# Redesigning a minibinder for SsrA-binding protein

The target is SsrA-binding protein.

Target sequence: MIIANNKKAFFDYFIEEKYEAGIELKGSEVKSIKAGKVSIKEAFVRIINDEIFIMGMSVVPWEFGSVYNPEERRVRKLLLHRKEIKKIHEKVKIKGYTIVPLDVHLSKGYVKMQIAIAKGKKTYDKRESIAKKDQERNLKREFKNNNR

Starting binder sequence: DEEDDSEENLKPLTEEEMDELFDRILDLTEDTDILIRAMNEVLAKHKGGPHTLKDYKRFARLVRRYMQ

Co-folded model of the target and the binder:
Amino acid sequence: MIIANNKKAFFDYFIEEKYEAGIELKGSEVKSIKAGKVSIKEAFVRIINDEIFIMGMSVVPWEFGSVYNPEERRVRKLLLHRKEIKKIHEKVKIKGYTIVPLDVHLSKGYVKMQIAIAKGKKTYDKRESIAKKDQERNLKREFKNNNR
Amino acid sequence: DEEDDSEENLKPLTEEEMDELFDRILDLTEDTDILIRAMNEVLAKHKGGPHTLKDYKRFARLVRRYMQ
Repeated sequence: MIIANNKKAFFDYFIEEKYEAGIELKGSEVKSIKAGKVSIKEAFVRIINDEIFIMGMSVVPWEFGSVYNPEERRVRKLLLHRKEIKKIHEKVKIKGYTIVPLDVHLSKGYVKMQIAIAKGKKTYDKRESIAKKDQERNLKREFKNNNR
Repeated sequence: DEEDDSEENLKPLTEEEMDELFDRILDLTEDTDILIRAMNEVLAKHKGGPHTLKDYKRFARLVRRYMQ
């Protein structure tokens, strides 16, 4: 049963390899997700030191949860075999490839996420080129102090 | 080094732009806990909407702060 999806991904990307990942969740978050109070519209996937994370996923705090309800958009670890993470990491080093979340679904009562290796359909589009120029200029200002 | 609310800093980022920005921040440290702590702080103030250059500038500043 699909609980949340990222339909925009199919519009913007050629979807290549799909992987089903577990999500490291707290008990109250599981309840919220099963109630449909989850969004991946602004979520993104990153690999750090051979671990893979879903960032920016929104899980609305469970109404009857404890005083220590988790932050709505906290970073969450995805559960994949290390060999799968390494394979994905090698592929996304290739220019034009990224990792996109596709859906949040239930599999045998467990909350799972489908993610994919994806290639942009308009890698040389003027829209993309303009965005890259703005990004590079602003980042050089922010990272100036790293060289000291 | 000051935070800037210009249109350029508030402009939505594409997925590819976010990947490139994140990779540059990874060059600051290999400490996963510092990176996750900083990103959690950035995301906690995010009220929905697209991710922006302002978010990633704050991410970089927090990473540098926690490295000390």

All structures and effects on binding described here are computed predictions that no experiment has tested.

## 1. D4E/H51F

Both swaps fall in binder loops. Asp4 has no lasting target contact, while His51 hydrogen-bonds to the backbone of target Glu42 and rests against target Phe44.

The mutant scores above the starting design and becomes the baseline, the design on which further swaps are made. Phe51 keeps only the Phe44 contact, the binder shifts, and its Leu26 leaves target Ile48. A nonpolar ring may suit Phe44 better, though D4E could also contribute.

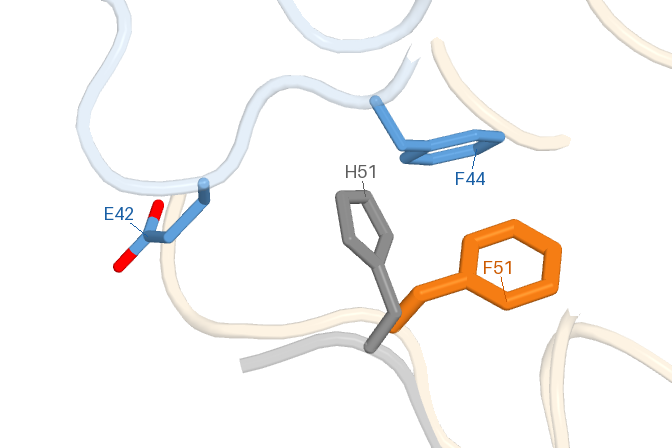
H51F beside target Glu42 and Phe44, with the old side chain gray, the new one orange and target residues blue. Throughout, dashed lines are the polar contacts of just the one model drawn; the discussion ignores those that don't recur across predictions.

## 2. G49K/F51I

In the loop after helix 2, binder Gly49 grazes target Glu42, and binder Phe51 lies against target Phe44.

This pair scores far below the baseline, and the binder can no longer be placed reliably. The loop may need glycine's backbone freedom, a ring at position 51, or both.

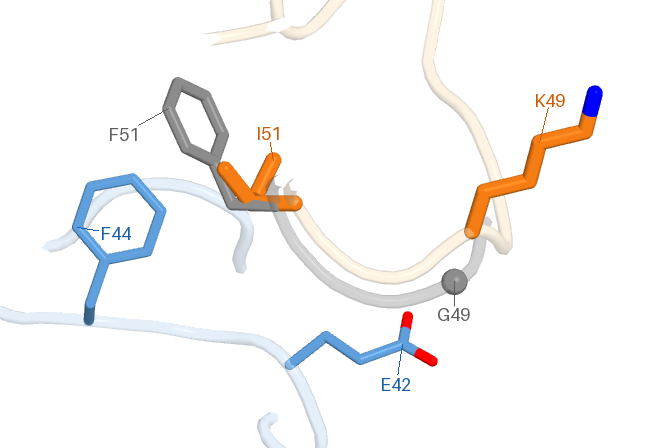
G49K/F51I laid onto the baseline pose, with target Glu42 and Phe44.

## 3. D31T/M39V/K47R

Met39, on binder helix 2, touches target Phe44, Met55 and Val75. In the binder's loops, Asp31 has no steady partner and Lys47 just reaches target Arg73.

The mutant scores far below the baseline, with no dependable binding geometry. Valine may be too short to fill methionine's place on the hydrophobic patch, but the three swaps cannot be separated.

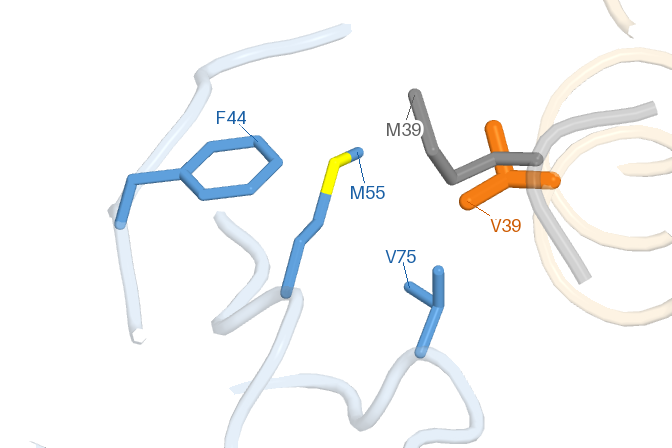
M39V with target Phe44, Met55 and Val75.

## 4. T14D/N40V

Binder Thr14, just before helix 1, makes no stable target contact. Asn40, on helix 2, sits against target Val75 and hydrogen-bonds to its backbone.

Together the swaps score far below the baseline and leave the binder's placement uncertain. Valine's side chain cannot form that hydrogen bond, which makes N40V the likelier cause.

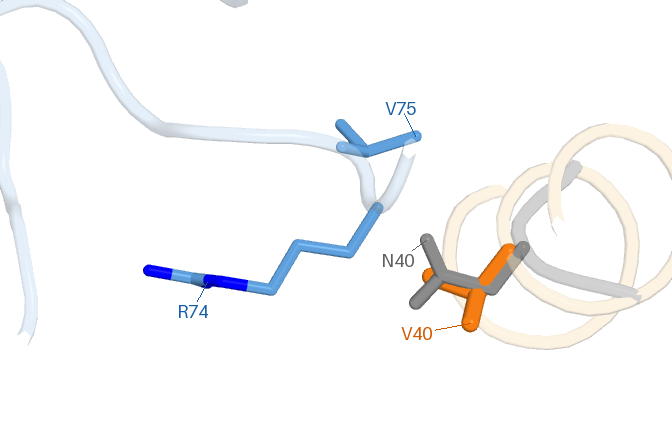
N40V overlaid on the baseline pose, near target Arg74 and Val75.

## 5. E16L

Glu16, on binder helix 1, only brushes target Thr123.

The swap scores above the baseline and is carried forward. Leu16 settles against target Tyr13, Gly96, Tyr97 and Thr98, while binder Glu15 gains a hydrogen bond to Tyr13 and contact with target Val100. Leucine probably covers a surface where a charged carboxylate would be costly to bury.

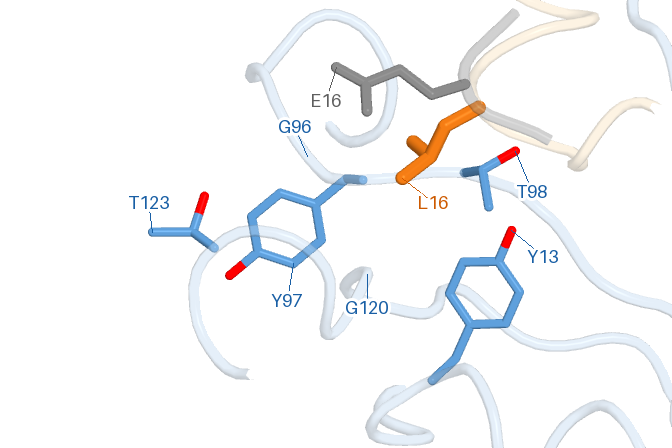
E16L among target Tyr13, Gly96, Tyr97 and Thr98.

## 6. I36E

Binder Ile36 extends from helix 2 onto target Phe53 and Val75.

With glutamate here, the design scores far below the baseline and has no trustworthy pose. The likely reason is that the charge would have to shed water against two nonpolar side chains that offer nothing in return.

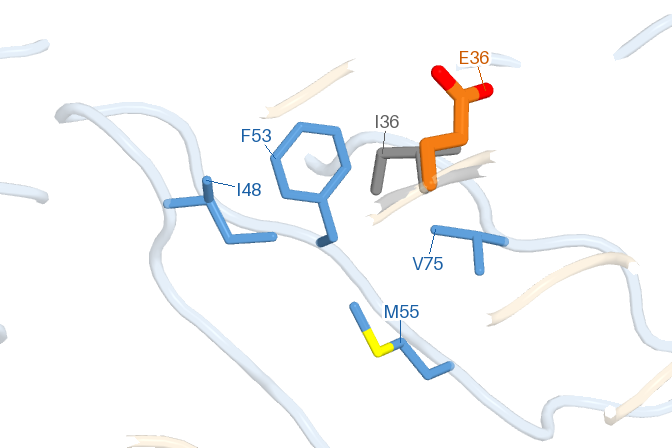
I36E placed on the baseline pose, with target Ile48, Phe53, Met55 and Val75.

## 7. M39F/P50H

Binder Met39 lies across target Phe44, Met55 and Val75, and the binder's loop residue Pro50 leans on target Glu42.

The result scores far below the baseline, and no convincing complex emerges. A rigid ring may not fit where flexible methionine does. Like the earlier valine, however, this phenylalanine is not tested alone.

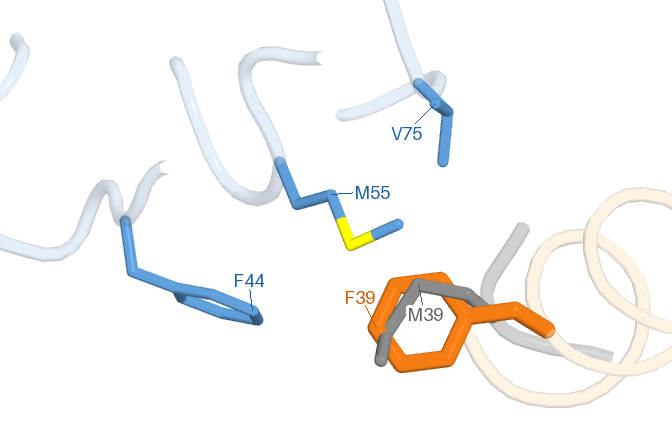
M39F next to target Phe44, Met55 and Val75.

## 8. T14M

In the current baseline, binder Thr14 makes glancing contact with target Tyr13.

This single swap scores far below the baseline. Met14 finds no steady partner, and the binder moves. Its Phe22 and Leu26 pick up target Met55 and Ile48, respectively, but its Glu15 no longer nestles against target Tyr13, Thr98 and Val100. Short polar side chains often cap the start of a helix, so methionine may unsettle this end of helix 1.

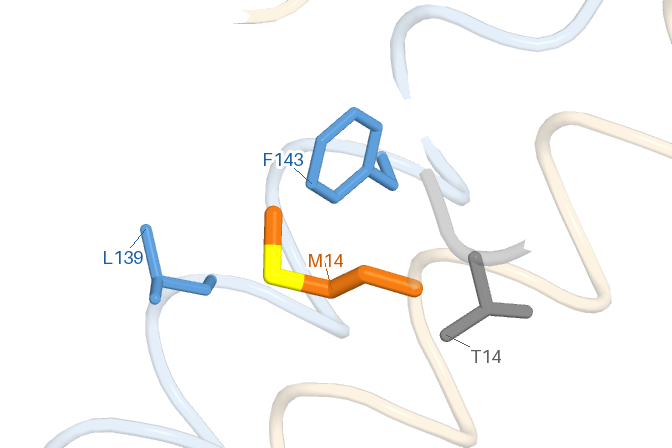
T14M with target Leu139 and Phe143, the old binder laid onto the new pose.

## 9. E15F/L35F/L43Q

Glu15, on binder helix 1, touches target Tyr13, Thr98 and Val100, hydrogen-bonding to Tyr13 through both backbone and side chain. On helix 2, Leu35 meets target Ile48 and Leu43 meets target Gly56.

The triple mutant scores above the baseline and replaces it. Phe15 gives up the side-chain hydrogen bond, keeps the other contacts and adds target Phe44 and Pro101. Phe35 spans target Ile48 and Met55, and Gln43 turns to target Arg73. Broader nonpolar coverage plausibly explains the gain, although no single swap can claim it.

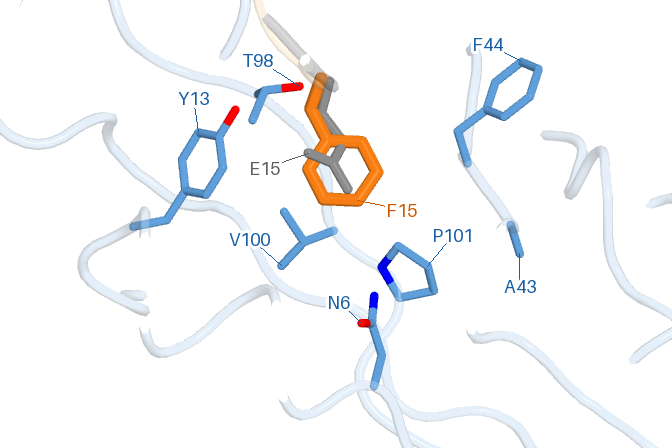
E15F with target Tyr13, Phe44, Thr98, Val100 and Pro101, the old binder laid onto the new pose.

## 10. M18I/E20Y/N40V

On binder helix 1, Met18 touches target Phe44 and Glu20 has no regular partner. Binder Asn40 hydrogen-bonds to the backbone of target Val75.

This combination scores far below the baseline. In a shifted pose, Ile18 retains Phe44 and Tyr20 reaches target Arg127 and Ala131, but Val40 hardly meets Val75. Helix 2 trades several contacts, with binder Ile36 also leaving Val75. Both mutants containing N40V fare badly, suggesting that new contacts elsewhere do not make up for asparagine's hydrogen bond.

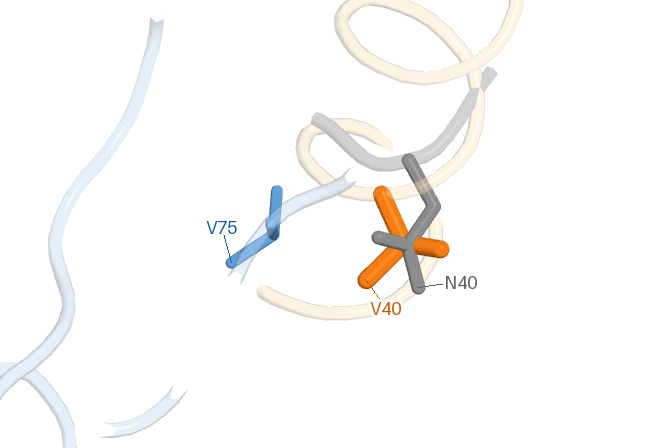
N40V beside target Val75, the old binder laid onto the new pose.

## 11. L21Q/L53P

Neither Leu21, on binder helix 1, nor Leu53, on helix 3, holds a contact with the target.

The mutant scores below the baseline. The new residues also stay off the target, while binder Phe22 gains target Ile48 and Met55, and binder Phe35 loses Met55. The leucines may support the binder's own fold, which a polar glutamine or a backbone-constraining proline could disturb.

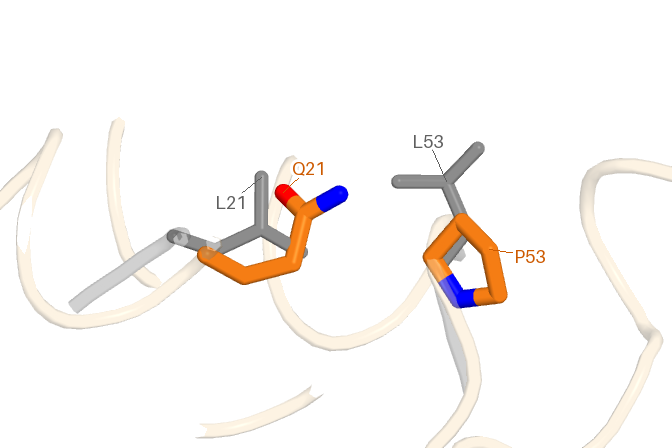
L21Q/L53P, the old binder laid onto the new pose, with no target residue near enough to draw.

## 12. E30Y/R64K

Binder Glu30, in a loop, skims target Asn49. Arg64, on helix 3, has no persistent target contact.

The pair scores about level with the baseline and is not kept. Tyr30 hydrogen-bonds to Asn49 through its backbone, which requires no tyrosine ring, so these side chains seem to matter little.

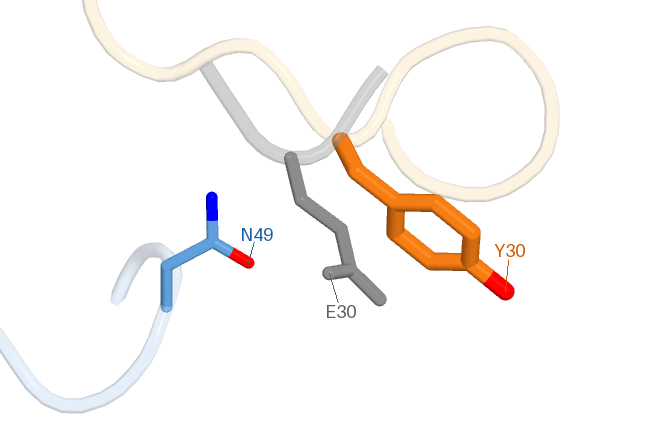
E30Y beside target Asn49.

## 13. E3W/E8N/F15D

Glu3 and Glu8, in the binder's opening loop, lack steady target partners. Binder Phe15 contacts target Tyr13, Phe44, Thr98, Val100 and Pro101.

These swaps score far below the baseline. Asp15 holds only Tyr13, Trp3 stays free, and Asn8 grazes target Asp134. As the pose shifts, binder Leu16 loses target Tyr13 and Tyr97, and binder Asp23 loses its salt bridge to target Arg46. Replacing a large ring with a small charged group on a mostly nonpolar surface is the probable cause.

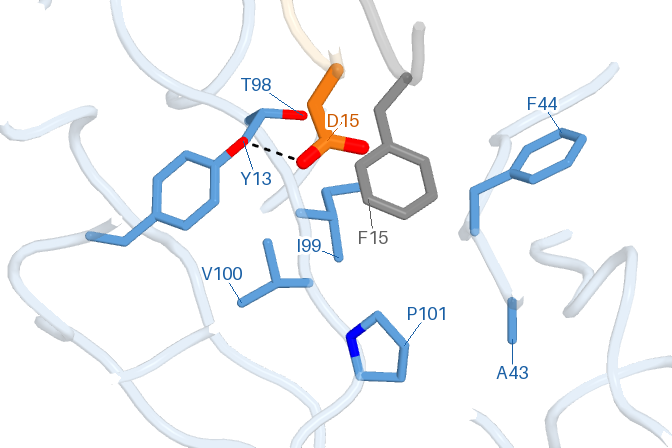
F15D with target Tyr13, Phe44, Thr98, Val100 and Pro101.

## 14. D19G

Asp19, on binder helix 1, forms a salt bridge with target Arg46 and a hydrogen bond with target Thr98.

Glycine scores roughly even with the baseline, so Asp19 stays. Gly19 scarcely reaches Arg46. The binder shifts, its Phe15 gaining a backbone hydrogen bond to Thr98 and its Phe35 losing target Met55. Aspartate's polar links may bring little net benefit because water competes for them, or the shift may compensate.

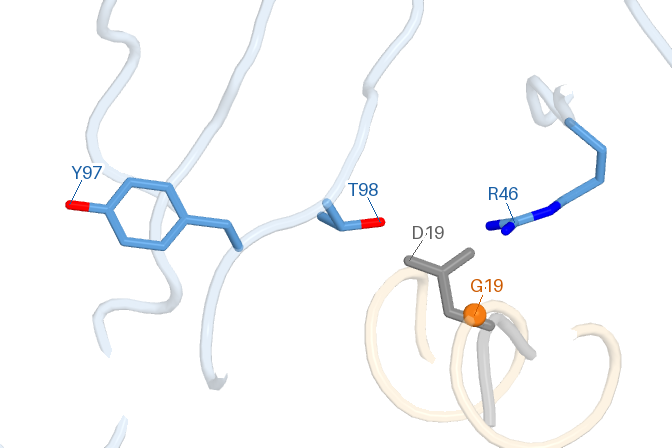
D19G near target Arg46, Tyr97 and Thr98.

## 15. F15V/I36W/G48R

Binder Phe15 covers the patch around target Tyr13 and Val100, and binder Ile36 sits on target Phe53 and Val75. Gly48, in a binder loop, lightly touches target Glu42 and Arg73.

The mutant scores far below the baseline, and its placement is unresolved. Any of the swaps could be responsible: valine covers less surface, tryptophan may crowd its site, and arginine restricts the backbone more than glycine does.

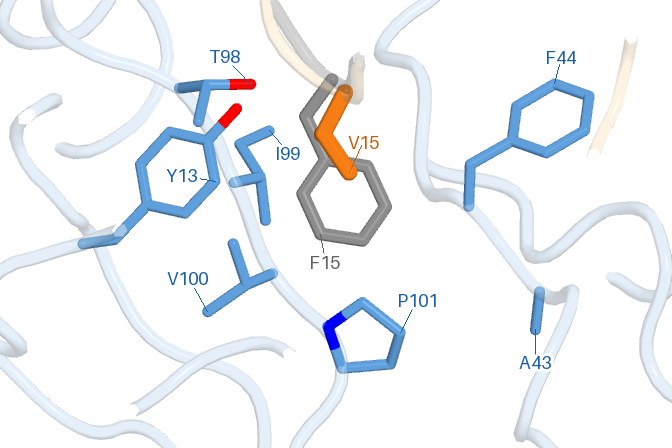
F15V superimposed on the baseline pose, with target Tyr13, Phe44, Thr98, Val100 and Pro101.

## 16. L53H

Binder Leu53, on helix 3 with no steady target contact, now changes alone.

Histidine scores below the baseline. It does not engage the target either, but the pose changes. Binder Phe15 gains target Gly96 while losing target Phe44, Val100 and the backbone hydrogen bond to Tyr13. Taken with the proline mutant, this suggests that leucine helps hold the binder in shape.

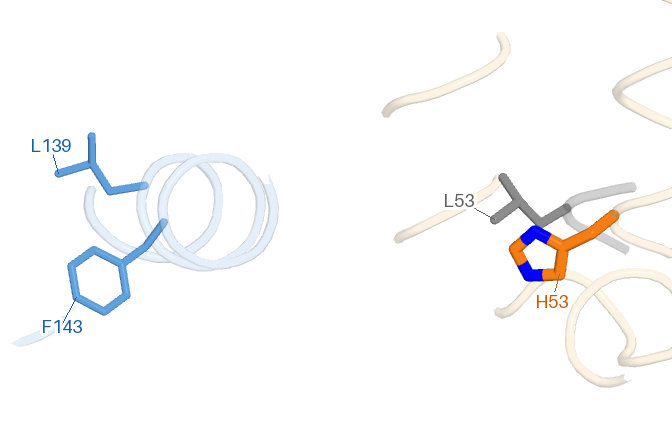
L53H with target Leu139 and Phe143.

## 17. D1I/D19E

Asp1, at the binder's N-terminus, has no lasting partner. Binder Asp19 pairs with target Arg46 and hydrogen-bonds to target Thr98.

The double mutant scores below the baseline. Ile1 remains unengaged, and Glu19 keeps the salt bridge but drops the hydrogen bond. Since glycine is tolerated here, that loss alone is a poor explanation. Glutamate's extra length or the terminal swap may be involved.

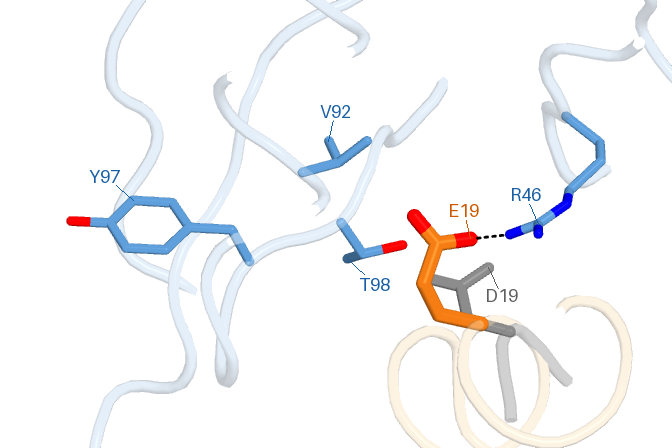
D19E near target Arg46, Val92, Tyr97 and Thr98.

## 18. T14D/M18I/P50A

Binder Thr14 and Pro50 make marginal contact with target Tyr13 and Glu42, respectively, while binder Met18 rests on target Phe44.

This mutant scores above the baseline, and all three swaps are kept. Asp14 forms a salt bridge with target Lys126, and Ile18 and Ala50 preserve the earlier contacts. The pose shifts, with target Met55 passing from binder Phe35 to Phe22. The charge pair, helix capping or isoleucine's fit could each help. T14D and M18I each fared badly alongside N40V, which further implicates that swap.

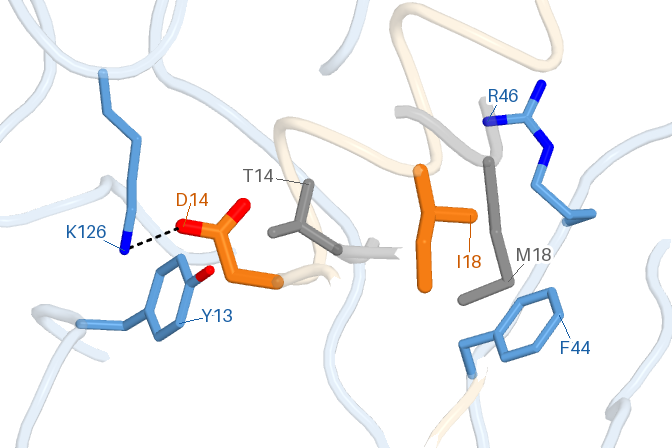
T14D/M18I with target Tyr13, Phe44, Arg46 and Lys126.

## 19. D14T/A60V

Binder Asp14 pairs with target Lys126, while Ala60, on helix 3, has no steady target contact.

The mutant scores on a par with the baseline, which stays in place. Thr14 merely brushes target Tyr13, and Val60 finds no partner. Unless A60V masks a loss, the salt bridge is probably not the main source of the previous gain.

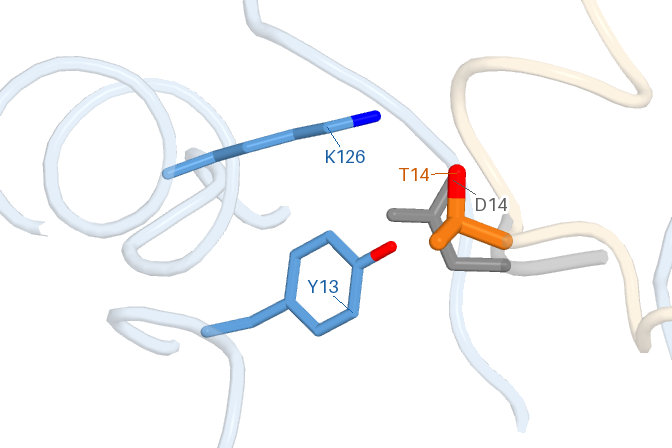
D14T with target Tyr13 and Lys126.

## The resulting design

Mutant 18 is the best overall, scoring far above the start with a confidently predicted interface. It carries D4E/T14D/E15F/E16L/M18I/L35F/L43Q/P50A/H51F.

Final binder sequence: DEEEDSEENLKPLDFLEIDELFDRILDLTEDTDIFIRAMNEVQAKHKGGAFTLKDYKRFARLVRRYMQ

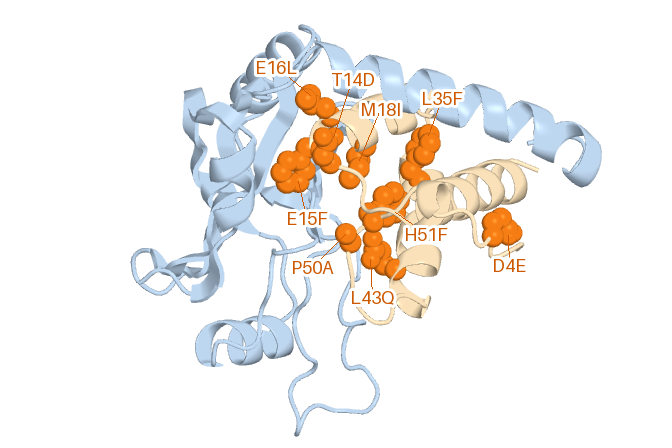
The final complex, with the target pale blue, the binder pale orange and side chains that differ from the start as orange spheres.

## What this target wants from a binder

The predictions favor broad hydrophobic coverage from two helices. On binder helix 1, Phe15 and Leu16 cover the surface around target Tyr13 and Thr98, with leucine's benefit shown by a single swap. Binder Ile18 and Phe22, joined by the loop's Phe51, gather around target Phe44. On helix 2, Phe35, Ile36 and Met39 cover target Ile48, Phe53, Met55 and Val75. Fit appears to matter as well as hydrophobicity, since mutants that include a bulkier residue at binder position 36, or a smaller or larger one at 39, fare badly.

Among polar contacts, the hydrogen bond from binder Asn40 to the backbone of target Val75 looks most worth keeping. The salt bridges from binder positions 14 and 19 seem dispensable, although 14 favors a short polar side chain such as aspartate or threonine.

The models argue against acidic residues at binder positions 15, 16 and 36, methionine at 14, valine at 40, and replacing Gly49 and Phe51 together with lysine and isoleucine. They also favor keeping binder Leu53, which appears to support the interface without being part of it.